# A nanobody against bacterial S-adenosylmethionine decarboxylase

The binder covered a patch of bacterial S-adenosylmethionine decarboxylase proenzyme where a helix lies beside a β-sheet, presenting hydrophobic side chains bordered by charged and polar ones.

Target sequence: MNALGRQILVEFYHCNPRVLNDRDRIASAMGEAARLSGATVVEEVFHLFNPYGISGVVVIAESHLSIHTWPEYGYAAVDLFTCGEEILPEKAFEHLQKELGSESVSVMELKRGILEPKDKPLRHKPILPAEDTCGEAA

Starting nanobody: QVQLVESGGGLVQPGGSLRLSCAASRSNIDFHDVGWYRQAPGKERESVASHTNLGNINYADSVKGRFTISRDNAKNTVYLQMNSLKPEDTAVYYCTTFSLLRHEQSWGQGTQVTVSS

All structures and effects came from computation, and none from experiment. Residues are numbered sequentially along each chain, without an antibody numbering scheme.

Initially, the binder's CDR1 lay against the target's helix at Phe93, Glu94 and Gln97. CDR2 met the strand from Val105 to Val107, while CDR3 reached both helix and sheet.

## 1. Phe31Gln and Leu54Gly

In a word, the prediction for Phe31Gln with Leu54Gly was worse, and by a wide margin. Phe31 in CDR1 had spanned the target's Phe93, Glu94, Gln97, Val105 and Val107, and Leu54 in CDR2 had touched Ser106. The mutant could not be placed reliably, perhaps because both substitutions removed nonpolar surface. The starting design remained the running best.

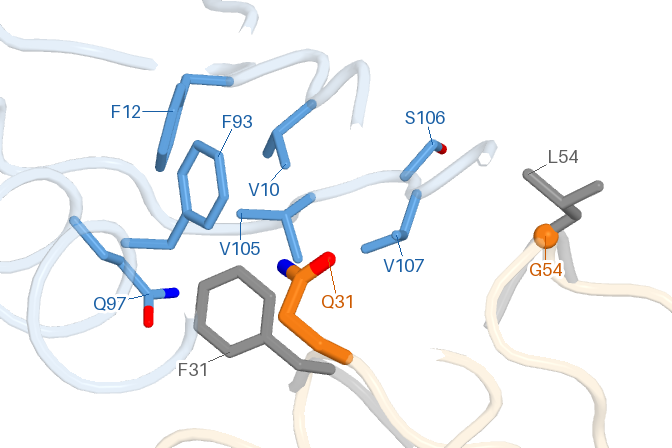
Phe31Gln and Leu54Gly overlaid on the earlier pose near Phe93, Val105 and Ser106, with old side chains gray, new ones orange and target residues blue. Dashes in these pictures mark polar contacts in a single prediction; some don't hold up in repeat predictions, and the text doesn't count them.

## 2. Asp30Ile and Leu54Glu

According to the model, Asp30Ile with Leu54Glu likely enhanced binding. Asp30 in CDR1 had hydrogen-bonded to the target's Gln97; isoleucine gave up that bond but lay against Gln97, Glu103, Ser104 and Val105. Glu54 formed a hydrogen bond to the target's Ser106, which leucine could not. The target's Val107 also lost contact with the binder's Phe31 and gained it with Leu101. Either substitution could have helped, and both were carried forward.

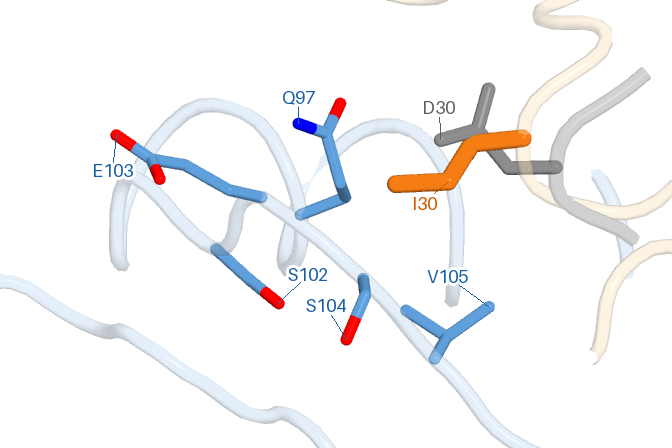
Asp30Ile beside the target's Gln97, Glu103, Ser104 and Val105.

## 3. Ser27Thr and Leu101Lys

The Ser27Thr, Leu101Lys mutant lost much of its predicted affinity and was set aside. Ser27 in CDR1 had hydrogen-bonded to the target's Glu94, while Leu101 in CDR3 had nestled against Glu90, Phe93 and Val107. No dependable pose emerged. Threonine retains a hydroxyl, so a charge in leucine's largely nonpolar site seemed the likelier cause.

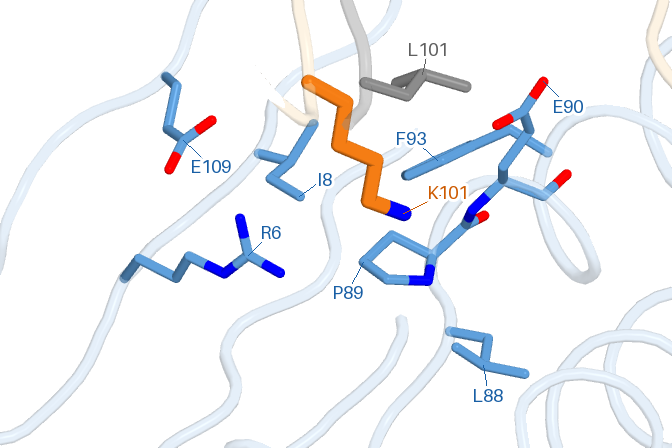
Leu101Lys overlaid on the earlier pose near the target's Arg6, Glu90 and Phe93.

## 4. Leu100Asp and Leu101Asn

Leu100Asp with Leu101Asn appeared severely detrimental to modelled binding. Both CDR3 leucines had covered the target's Val107, and the mutant's position was left uncertain. Short polar side chains would probably pay to shed water here without gaining good partners. The leucines stayed.

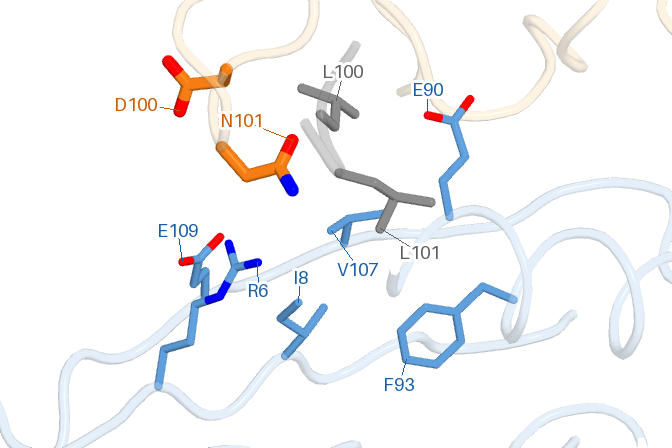
Leu100Asp and Leu101Asn overlaid on the earlier pose near the target's Phe93 and Val107.

## 5. Asn28Asp and Asn53Ala

Asn28Asp and Asn53Ala were evaluated together, and the computed verdict was favorable. Asn28 in CDR1 had hydrogen-bonded to the target's Glu94 and Gln97; aspartate instead formed a salt bridge with Lys98. Asn53 in CDR2 had bonded to the backbone of the target's Val105, whereas alanine only grazed the strand.

Elsewhere, the binder's Ser27 lost its bond to Glu94, Glu54 settled against Ser106, and framework Asn73 bonded to the target's Glu103 backbone. The new contacts may have outweighed the lost ones. This mutant became the running best.

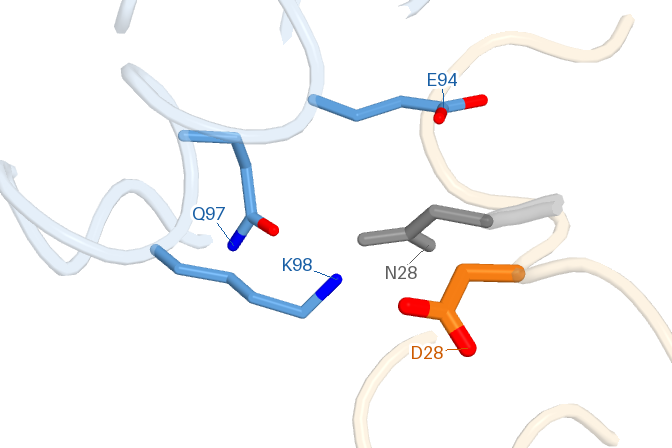
Asn28Asp beside the target's Glu94, Gln97 and Lys98.

## 6. Phe31Trp and Ser99Asp

The forecast for Phe31Trp with Ser99Asp came down to one word: better. Tryptophan kept phenylalanine's contacts with the target's Phe12, Phe93, Glu94, Gln97 and Val105, and added Val10 and Val107. Position 99 in CDR3 had no persistent contact before or after, and the binder's Arg102 lost its salt bridge to Glu90. Fuller coverage of the hydrophobic patch by the larger ring was a plausible explanation, although it was not tested alone. Both substitutions were kept.

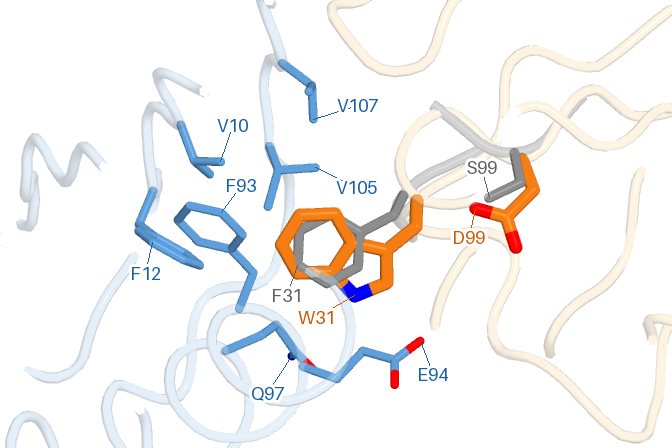
Phe31Trp and Ser99Asp, with the target's Val10, Phe12, Phe93 and Val107.

## 7. Leu100Gly and Leu101Phe

The model indicated that Leu100Gly with Leu101Phe likely diminished binding greatly. The leucines' contacts with the target's Glu90, Phe93 and Val107 gave way to an unresolved interface. Glycine removed a side chain and may have loosened CDR3, while a rigid ring may have fitted leucine's space poorly. Neither was adopted.

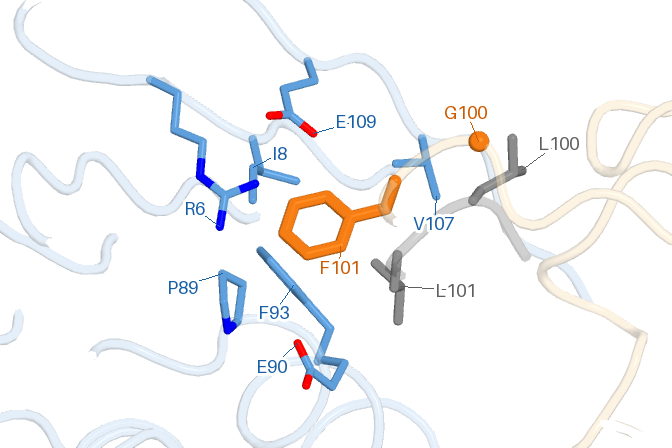
Leu100Gly and Leu101Phe overlaid on the earlier pose near the target's Glu90, Phe93 and Val107.

## 8. Leu100Asn and Leu101His

The Leu100Asn, Leu101His mutant fell sharply in predicted affinity and was dropped. It had no trustworthy pose. Although uncharged or only weakly charged, both replacements are polar, and probably made poor substitutes for leucine against the target's Phe93 and Val107.

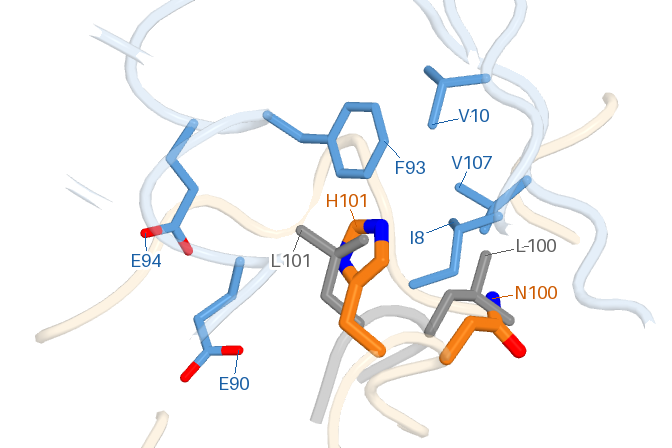
Leu100Asn and Leu101His overlaid on the earlier pose near the target's Phe93 and Val107.

## 9. Ile30Asn and Arg102Ala

Ile30Asn with Arg102Ala appeared highly damaging to computed binding. Ile30 had linked the target's helix and strand. Arg102 in CDR3 had leaned on Glu90 and formed a salt bridge with Glu94, despite the like charge of the target's nearby Lys91. The mutant was not convincingly placed, and lost packing, lost charge pairing or both could have been responsible. The running best stood.

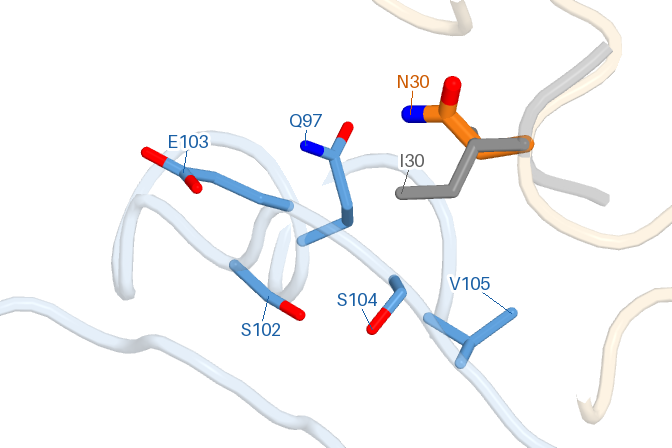
Ile30Asn overlaid on the earlier pose near the target's Gln97, Ser104 and Val105.

## 10. Ile30Val and Leu100Met

On evaluation, the prediction for Ile30Val with Leu100Met was strongly unfavorable. Valine shortened the side chain facing the target's Gln97 and Val105, and methionine put a flexible, unbranched one by Val107. No reliable complex resulted, and the earlier contacts did not readily explain so large a loss from such mild changes. Both were discarded.

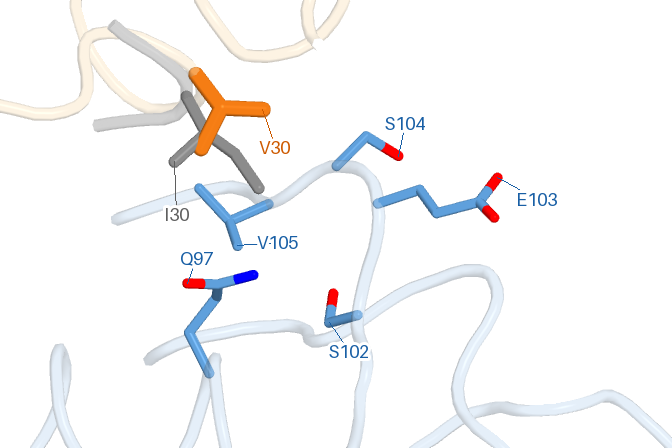
Ile30Val overlaid on the earlier pose near the target's Gln97, Glu103 and Val105.

## 11. Leu100Gln and Leu101Phe

Summed up briefly, Leu100Gln with Leu101Phe was predicted to be far worse. Yet Gln100 still touched the target's Val107, and Phe101 still met Glu90, Phe93 and Val107. The binder's His103 lost its hydrogen bond to the target's Glu109, suggesting a disturbed CDR3, though this hardly accounted for the size of the drop. The running best was unchanged.

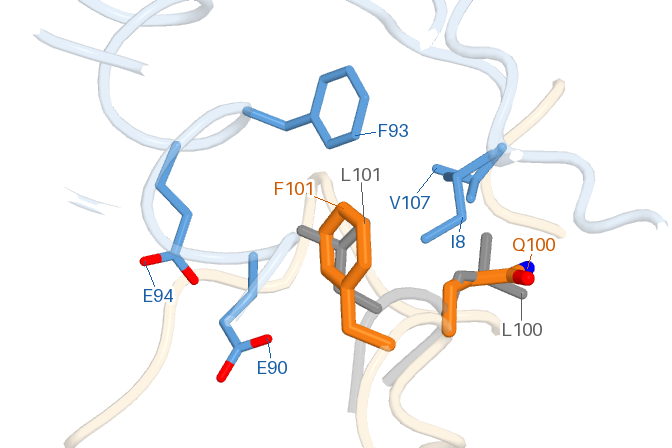
Leu100Gln and Leu101Phe beside the target's Glu90, Phe93 and Val107.

## 12. Ile30Arg and Trp31Thr

By the model's account, Ile30Arg with Trp31Thr likely weakened binding severely, and the pair was rejected. The two CDR1 residues had covered the target from Gln97 across to Val10, and their replacements yielded no credible pose. Threonine was probably too small for tryptophan's site, while arginine brought length and charge where a compact side chain had fitted.

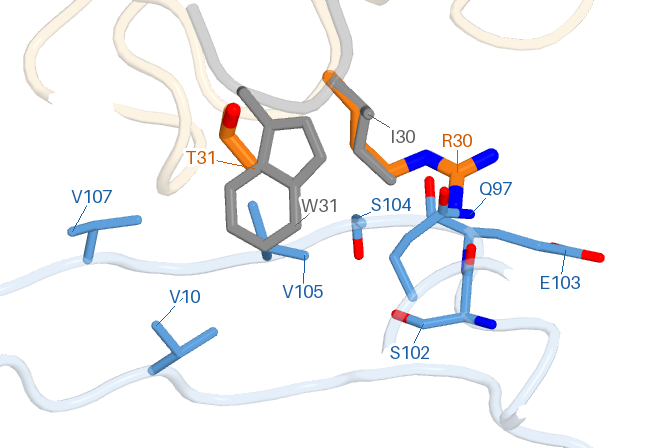
Ile30Arg and Trp31Thr overlaid on the earlier pose near the target's Val10, Gln97 and Val105.

## 13. Leu100Met and Leu101Arg

The Leu100Met, Leu101Arg mutant suffered a large loss of expected affinity, with no well-defined complex. Arginine might in principle have paired with the target's Glu90, but leucine's site also included Phe93 and Val107, poor neighbors for a charge. Methionine may have contributed too. Both leucines were retained.

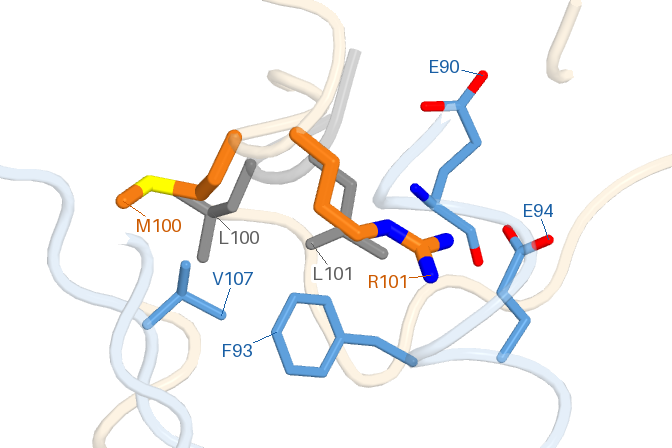
Leu100Met and Leu101Arg overlaid on the earlier pose near the target's Glu90, Phe93 and Val107.

## 14. Ile30Leu and Trp31Met

Ile30Leu with Trp31Met appeared very harmful to predicted binding and was not kept. Both side chains remained hydrophobic, yet the binding pose became uncertain. Shape probably mattered: leucine branches differently from isoleucine, and methionine lacks the broad ring that had covered the target's Phe12, Phe93 and Val105.

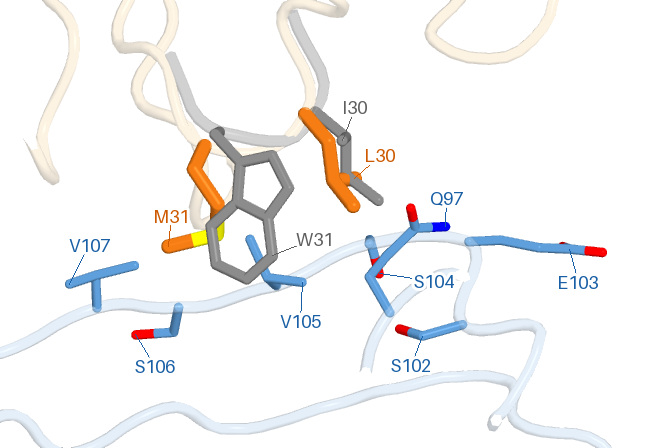
Ile30Leu and Trp31Met overlaid on the earlier pose near the target's Gln97, Val105 and Val107.

## 15. Ile30Val and Leu100Ile

The computed assessment of Ile30Val with Leu100Ile was unfavorable. Val30 retained the target's Gln97 but lost Glu103, Ser104 and Val105, while Ile100 still touched Val107. The binder's Ala53 gained a backbone hydrogen bond with Val105 and Glu54 reached the target's Tyr13, but His103 lost its bond to Glu109. The running best stayed. Because mutant 10 shared Val30 and fared much more poorly, isoleucine seemed better tolerated than methionine at position 100.

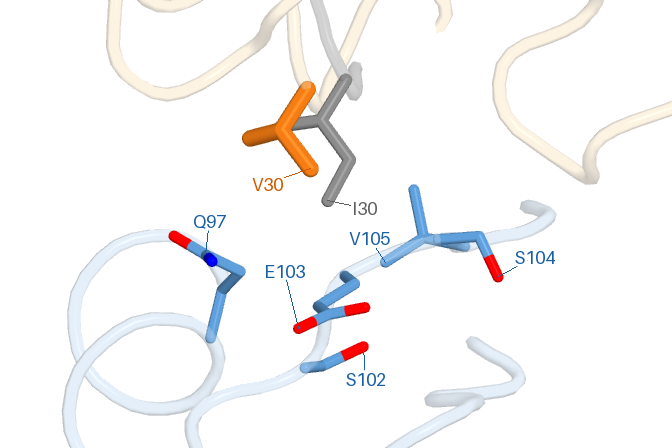
Ile30Val beside the target's Gln97, Glu103, Ser104 and Val105.

## What the target asked of a binder

The best design overall was mutant 6, carrying Asn28Asp, Asp30Ile, Phe31Trp, Asn53Ala, Leu54Glu and Ser99Asp. It had a confidently modelled interface and was predicted to bind far better than the start.

Final nanobody: QVQLVESGGGLVQPGGSLRLSCAASRSDIIWHDVGWYRQAPGKERESVASHTAEGNINYADSVKGRFTISRDNAKNTVYLQMNSLKPEDTAVYYCTTFDLLRHEQSWGQGTQVTVSS

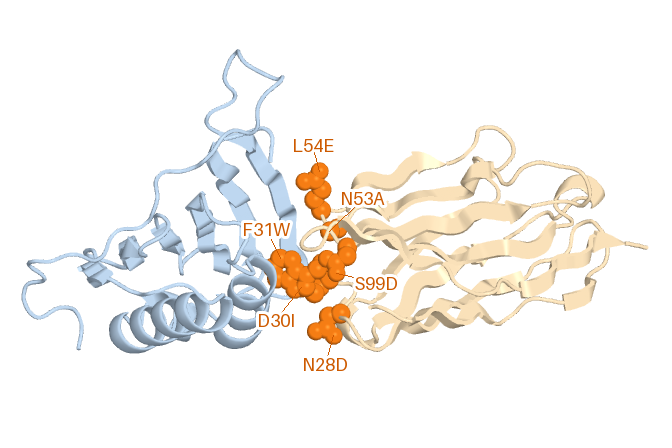
The final complex, with the target pale blue, the binder pale orange and side chains that differ from the start as orange spheres.

The predictions favored a closely fitted hydrophobic center: a large aromatic at binder position 31 over the target's Val10, Phe12, Phe93, Val105 and Val107; isoleucine at 30 between Gln97 and the strand; and leucines at 100 and 101 over Val107, the latter also meeting Phe93.

Around it they favored polar partners, with the binder's Glu54 bonded to Ser106, Asn73 to the Glu103 backbone, Arg102 to Glu94 and His103 to Glu109. Asp28 was less certain, since its salt bridge was not among the final contacts.

Substitutions came in pairs, so individual effects remained inferences. With that caution, the predictions argued against smaller, nonaromatic side chains at 31, polar or charged ones at 100 and 101, and even hydrophobic replacements that changed the shape of Ile30 or either leucine.